User: The target is ribosomal RNA small subunit methyltransferase D from Pseudomonadota: MSHHKPGQIRIIGGSHRSRLIVVENQPDLRPTGNRIRETLFNWVGPNIVCMRVLDLFAGSGILGFEALSRGAAHVTFVDNSRNAIKTLKTNAADLNFHSLSIVQSRAEDFVQNCDETFDLIFIDPPFASDAIQRINGIITAATHPGTLIYREFAKNQQPPEPDKQYFSCLKQKSGGQVNYQLWKRHE

The starting minibinder is: QEESEDDYTEEERELDARYIELMEKMIELDEKIKKYKKSGEYPEEERKAEEEHDRLWAEVLEILKKLQ

Structure prediction before any mutation:
Amino acid sequence: MSHHKPGQIRIIGGSHRSRLIVVENQPDLRPTGNRIRETLFNWVGPNIVCMRVLDLFAGSGILGFEALSRGAAHVTFVDNSRNAIKTLKTNAADLNFHSLSIVQSRAEDFVQNCDETFDLIFIDPPFASDAIQRINGIITAATHPGTLIYREFAKNQQPPEPDKQYFSCLKQKSGGQVNYQLWKRHE
Amino acid sequence: QEESEDDYTEEERELDARYIELMEKMIELDEKIKKYKKSGEYPEEERKAEEEHDRLWAEVLEILKKLQ
């Protein structure tokens, strides 16, 4: 009988702390992912309460669900993968979260057709993807002064920086195989 | 100055290993609790499993604080 382990990602803090998120068939027993997520939400701090959040490459939804657990007012989950959309719906139902939207779309198409702005945007695309480059030139339209943008990318990538006329880097750190950053839009 | 997580101390490696052990135990406990809830026949075992789950999660949070 083949050994199978479901993916093991848990919400860390907030109302749903310790709750399990369904992920695709890859176990993640190392704490690196949780350390990165805890760092991100410590960077955002209590300001997460009542934020409108965009999870632009949602996957399992772990970032967006963590935000909801910590008091975000609403999370829009975007992913192009049909399997990711099914996983998001399963997790939302299992966790009994309702202040959310789940959208099957390419990230670029969503941003170009979006008629709202967000307080916090997660840009965590698949490893080795060129999506950060494609989004970088258009993401400003989904932001307003004060918007925070989280970017995660492989250590061997050097994506272009957000437009420094509008954005400044507040935090950055390396861990495991990734670099991760928090940017803020200023006037 | 930023620090890489690849430069773990001996203490941090020990905490990582313990974290992984706790995650394995919590998955087993989740499965037991699910079975007990479906059955409805083992309320004392369900209660004890939930208490142990809470205890393990508290330990996980302590580890995460130490790893920051």

All structures and outcomes discussed here are computed rather than measured, so real binding may differ.

In the first round, what does mutating the binder with Asp6Glu and Trp57Gly do to binding?

Advisor: It weakens predicted binding. Asp6Glu lengthens an acidic loop residue, and Trp57Gly strips a large aromatic side chain from helix 2. Neither this variant nor the start is placed reliably on the target, so contacts cannot explain the loss. The start remains the working design.

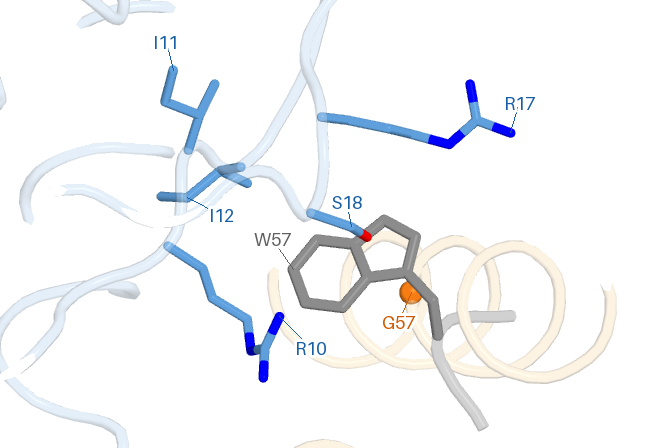
Trp57Gly is shown with target Arg10, Ile12, Arg17 and Ser18, with the old side chain gray, the new one orange and target residues blue. In every panel, a dashed line is a polar contact in that particular model; some don't hold up in repeat predictions, and the text doesn't count them.

User: Tell me if Met26Gln with Leu61Trp compromises binding.

Advisor: Yes, predicted binding is compromised. Binder position 26 in helix 1 turns polar, while position 61 in helix 2 gains bulk. The binding mode stays uncertain, and both mutations are dropped.

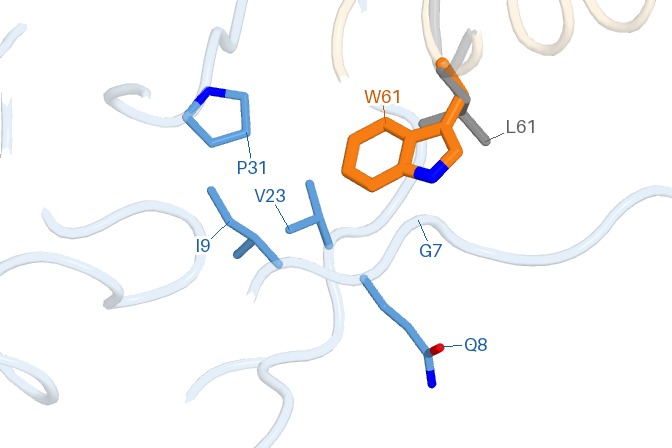
Leu61Trp is shown with target Gln8, Ile9, Val23 and Pro31, with the old binder overlaid on the new pose.

User: What verdict would you give Asp30Tyr for binding the target?

Advisor: Unfavourable; computed binding goes down. An aromatic ring replaces a negative charge on helix 1, with no dependable contacts before or after. The binder keeps Asp30.

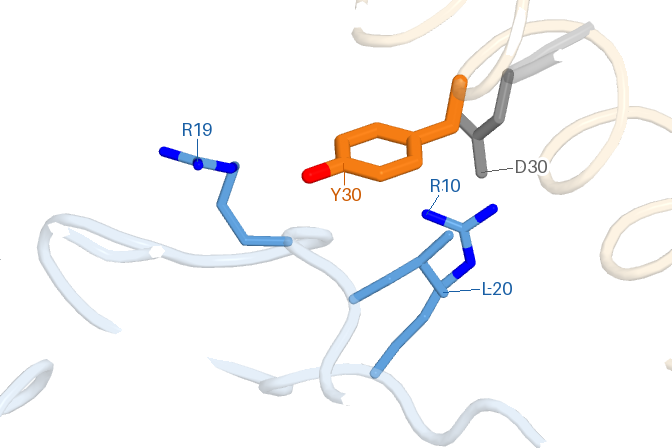
Asp30Tyr is shown with target Arg10, Arg19 and Leu20.

User: Tell me whether the Trp57Ala variant gains or loses affinity.

Advisor: It loses predicted affinity and is set aside. Alanine suits a helix but offers far less packing surface than tryptophan, though the complex is too uncertain to confirm that as the cause.

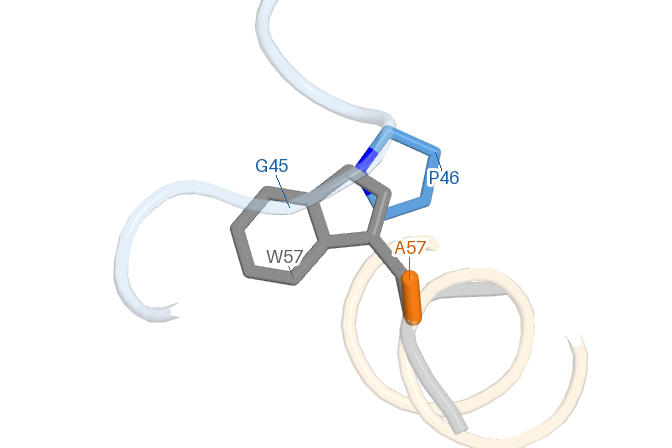
Trp57Ala is shown with target Gly45 and Pro46, with the old binder overlaid on the new pose.

User: In the computational model, does Trp57Phe with Leu67Trp tighten or loosen the complex?

Advisor: Neither; modelled binding is about the same. Unlike the start, this variant does take up a defined position. On helix 2, Phe57 rests against target Ile12, Arg17 and Ser18, and Trp67 against target Arg35. These contacts bring no clear gain, so the working design stays.

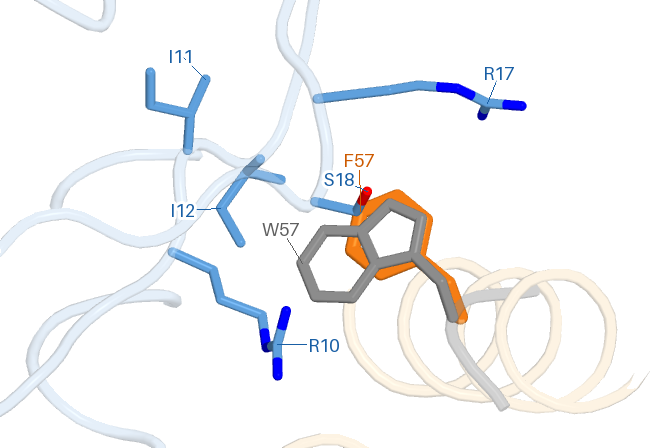
Trp57Phe is shown with target Arg10, Ile12, Arg17 and Ser18.

User: What does Asp30Leu do to binding?

Advisor: It weakens predicted binding. Like tyrosine, leucine removes the charge at this helix 1 position and is not kept. The acid may be useful, but there is no trustworthy interface here to show how.

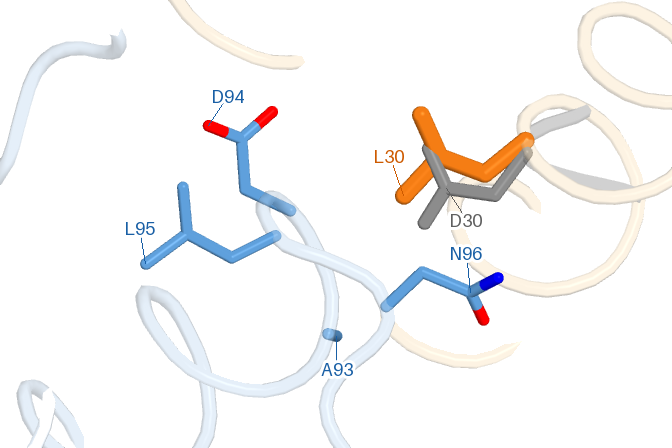
Asp30Leu is shown with target Ala93, Asp94, Leu95 and Asn96, with the old binder overlaid on the new pose.

User: Tell me if Glu2Asp with Met23Arg compromises binding.

Advisor: Yes, binding is expected to suffer. The pair shortens an acidic loop residue and puts a positive charge in place of a hydrophobic side chain on helix 1. Placement remains unresolved, and neither is retained.

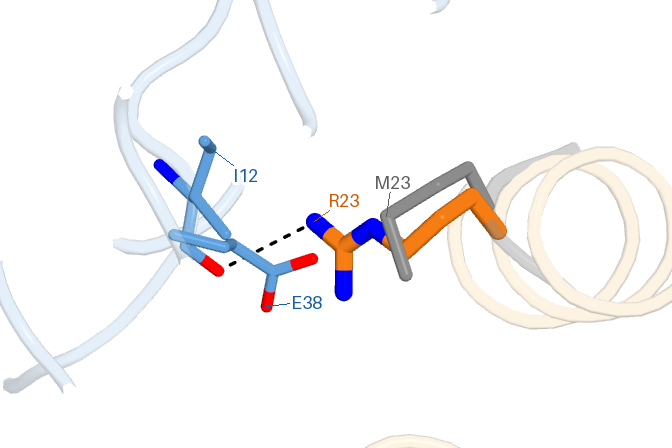
Met23Arg is shown with target Ile12 and Glu38, with the old binder overlaid on the new pose.

User: What verdict would you give Ser4Ala with Asp16Ile?

Advisor: Unfavourable; predicted binding goes down. The binder loses a loop hydroxyl and trades an acid on helix 1 for a branched hydrophobic group. No reliable contacts separate their effects, and both are discarded.

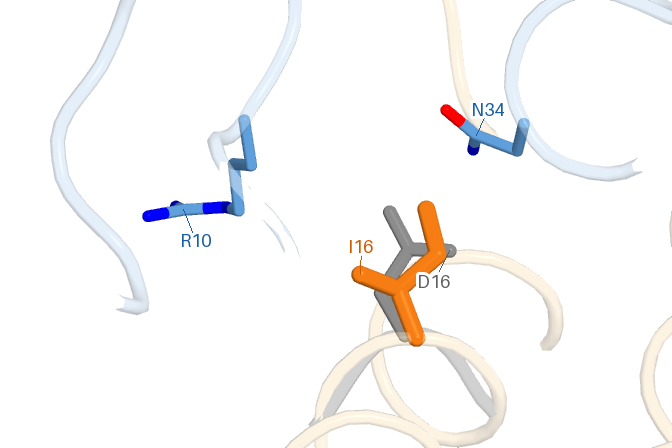
Asp16Ile is shown with target Arg10 and Asn34, with the old binder overlaid on the new pose.

User: Tell me whether the Asp16Pro variant gains or loses affinity.

Advisor: It loses computed affinity and is dropped. Proline cannot donate a backbone hydrogen bond and may disturb helix 1, an inference from chemistry alone since the binder still has no settled position.

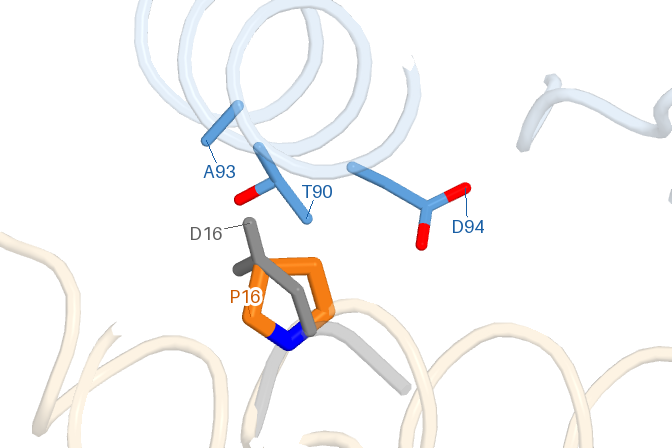
Asp16Pro is shown with target Thr90, Ala93 and Asp94, with the old binder overlaid on the new pose.

User: In the model, does Tyr19Glu with Trp57Asp tighten or loosen the complex?

Advisor: It loosens the modelled complex. Each binder helix exchanges an aromatic residue for an acid, with no credible contacts to interpret. The start is still the working design.

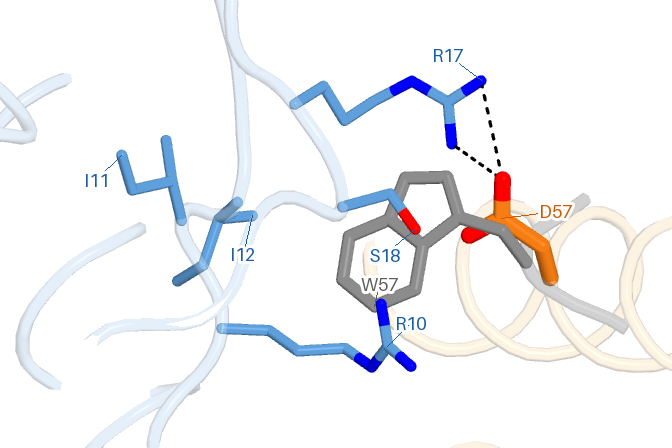
Trp57Asp is shown with target Arg10, Ile12, Arg17 and Ser18.

User: What does Trp57Gln do to binding?

Advisor: It weakens predicted binding, leaves placement uncertain and is not kept. Among the variants at binder position 57, only the one with phenylalanine holds level. That suggests an aromatic ring matters, although that variant also carries Leu67Trp.

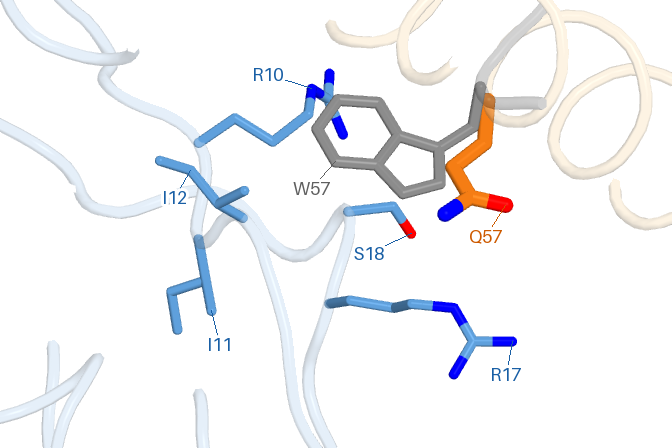
Trp57Gln is shown with target Arg10, Ile12, Arg17 and Ser18.

User: Tell me if Asp16Glu compromises binding.

Advisor: It doesn't; it greatly strengthens predicted binding. The previously unsettled binder now has a defined position, with Glu16 on helix 1 forming a salt bridge to target Arg30 and lying against target Pro31.

Glutamate keeps the charge that isoleucine and proline lack, while reaching one carbon farther than aspartate and suiting a helix better. Reach and helix stability may both contribute. This variant becomes the working design.

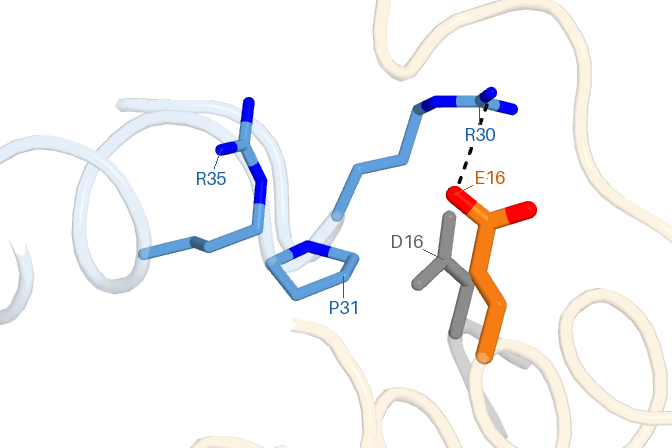
Asp16Glu is shown with target Arg30, Pro31 and Arg35.

User: What verdict would you give Ile27Tyr with Gln68Met?

Advisor: Strongly unfavourable; predicted binding falls sharply. In the working design, Ile27 on helix 1 grazes target Arg10 and Leu29, and the terminal Gln68 hydrogen-bonds to target Asn42. With both replaced, the binder no longer docks reliably. Tyrosine's bulk or the loss of the amide could matter, but this round cannot distinguish them. The pair is rejected.

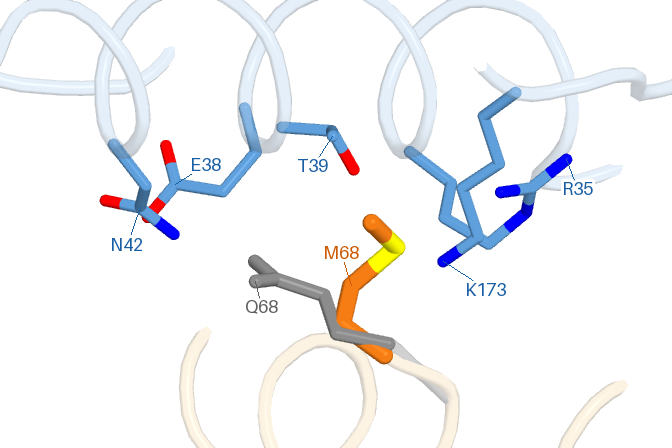
Gln68Met is shown with target Glu38, Thr39, Asn42 and Lys173, with the variant overlaid on the earlier design's pose.

User: Tell me whether the variant with Glu24Lys and Gln68Met gains or loses affinity.

Advisor: It gains predicted affinity. Binder residue 24 on helix 1 leans on target Leu29 both before and after its charge reversal. Binder Met68 gives up glutamine's hydrogen bond to target Asn42, instead packing against target Glu38 and Asn42 and making a backbone hydrogen bond to target Lys173.

Both mutations join the working design, though neither can take sole credit. Since methionine is tolerated here, Ile27Tyr looks the likelier source of the previous loss.

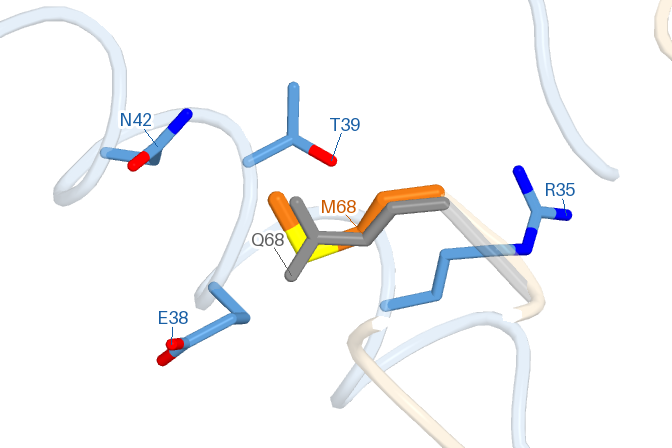
Gln68Met is shown with target Arg35, Glu38, Thr39 and Asn42.

User: In the model, does Trp57Gly with Leu61Gln tighten or loosen the complex?

Advisor: It loosens the modelled complex severely. Binder Trp57 lies against target Arg10, Ile12, Arg17 and Ser18 and hydrogen-bonds to the Ile12 backbone, whereas glycine holds no lasting contact. One turn along helix 2, Leu61 only brushes target Ile12, and Gln61 makes similarly faint contact with target Ile12, Gly13 and Arg17.

The binder also shifts, and its Glu5 loses a salt bridge to target Arg35. Loss of the aromatic anchor is the probable cause, in keeping with earlier rounds. The working design is unchanged.

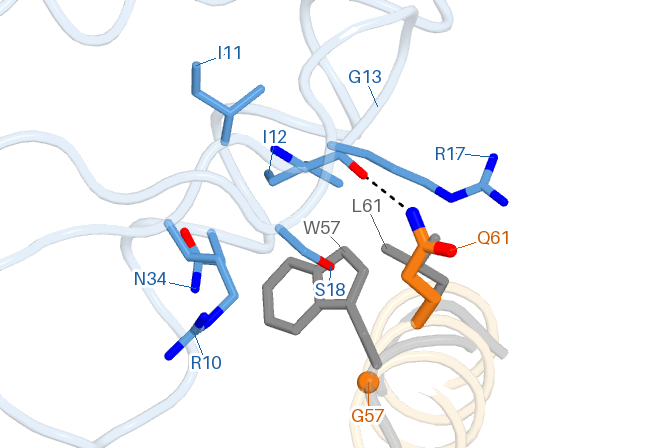
Trp57Gly and Leu61Gln are shown with target Arg10, Ile12, Gly13, Arg17 and Ser18.

User: What does Asp30Ala with Leu64Phe do to binding?

Advisor: It greatly weakens predicted binding. Beforehand, binder Asp30 forms a salt bridge with target Arg10, and Leu64 on helix 2 fits against target Asn34 and Arg35. Afterwards, no convincing arrangement remains. Alanine cannot form that bridge, and phenylalanine may crowd the target's helix, so either could be responsible. Both are dropped.

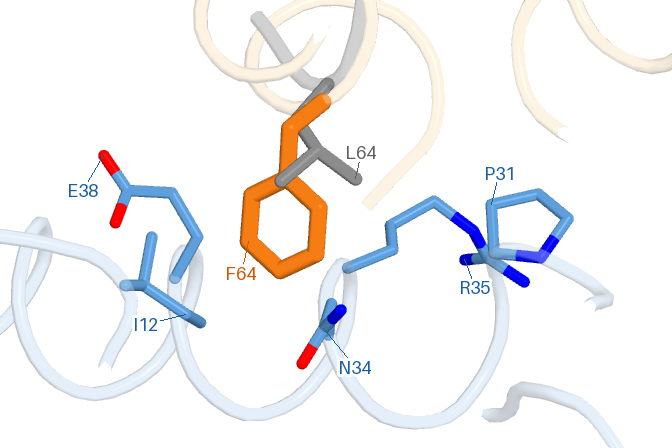
Leu64Phe is shown with target Ile12, Asn34, Arg35 and Glu38, with the variant overlaid on the earlier design's pose.

User: Tell me if Leu61Gln with Lys65Arg compromises binding.

Advisor: It doesn't; it strengthens predicted binding. On helix 2, Gln61 replaces leucine's glancing contact with a hydrogen bond to the backbone of target Ile12. Binder Arg65 just reaches target Glu38, whereas lysine has no steady partner. Elsewhere, binder Leu64 gains packing against target Ile12, while binder Tyr8 loses its hydrogen bond to target Arg35.

Gln61 makes no such backbone bond alongside Trp57Gly, so it may rely on the tryptophan to hold the helix in place. Its contribution is not isolated from that of Arg65, and both enter the working design.

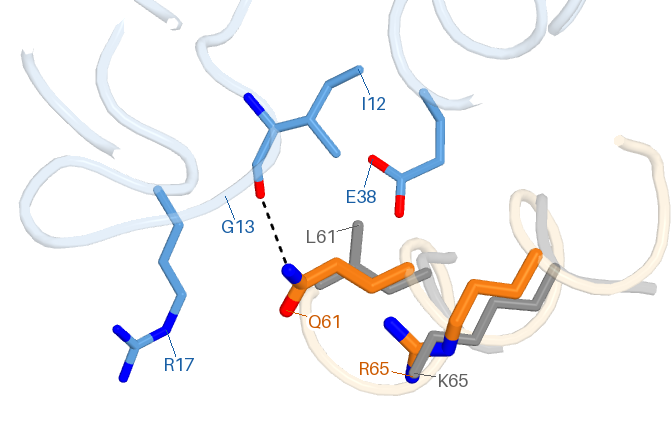
Leu61Gln and Lys65Arg are shown with target Ile12, Gly13, Arg17 and Glu38.

User: What verdict would you give Met23Glu with Ile27Tyr?

Advisor: Unfavourable; computed binding goes down. On helix 1, Met23 and Ile27 each skim target Arg10 and Leu29. Their replacements engage more closely: Glu23 forms a salt bridge with target Arg10, while Tyr27 rests on target Leu29 and hydrogen-bonds to the backbone of target Gln8. Binder Glu5 also gains a hydrogen bond to the backbone of target Gly176, and binder Asp30 meets target Leu20.

However, binder Trp57 loses its hydrogen bond to target Ile12, and binder Leu64 loses its packing on that same residue. These helix 2 losses may outweigh the gains, and the pair is not kept.

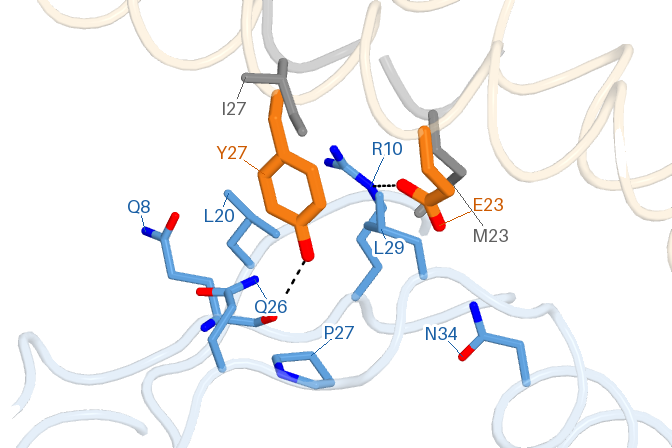
Met23Glu and Ile27Tyr are shown with target Gln8, Arg10, Leu20 and Leu29.

User: Which design is best overall?

Advisor: It is the one carrying Asp16Glu, Glu24Lys, Leu61Gln, Lys65Arg and Gln68Met, which has a confidently modelled interface and is predicted to bind far better than the start.

Its sequence is: QEESEDDYTEEERELEARYIELMKKMIELDEKIKKYKKSGEYPEEERKAEEEHDRLWAEVQEILRKLM

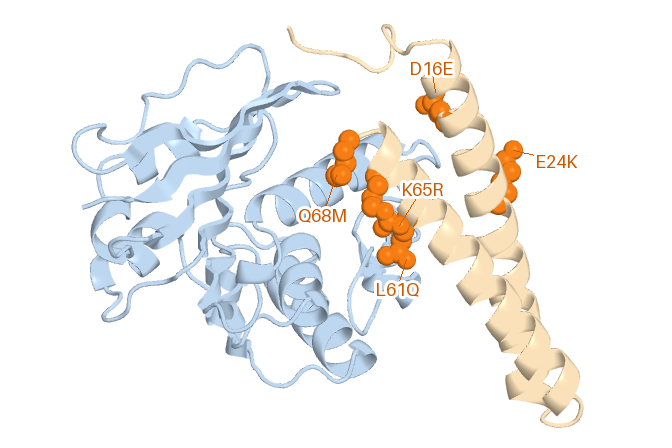
The whole final complex is shown with the target pale blue, the binder pale orange and the side chains that differ from the start as orange spheres.

User: What does this target want from a binder?

Advisor: On helix 1, the predictions favour glutamate at position 16, the only single mutation to give a large gain. It still touches target Pro31 in the final design, although its earlier salt bridge to target Arg30 is no longer seen. They also favour aspartate at 30, paired with target Arg10. Binder Tyr19, Ile20 and Lys24 cover the target's Leu29 to Pro31 stretch and binder Met26 meets target Arg10, while the binder's loop residue Glu5 hydrogen-bonds to target Thr32. None of those supporting residues is tested alone.

On helix 2, the predictions favour surrounding target Ile12 with a large aromatic at 57, a hydrogen-bonding glutamine at 61 and leucine at 64. Binder Leu67 and Met68 extend the packing along the target's helix from Pro31 to Asn42. The preferences at 61, 64 and 68 rest on paired mutations.

The predictions argue against small or polar non-aromatic residues at binder position 57, proline at 16 and loss of the acid at 30. With less certainty, they disfavour isoleucine at 16, tyrosine at 27 and phenylalanine at 64. New contacts elsewhere appear to be a poor trade if they cost the binder its modelled hold on target Ile12.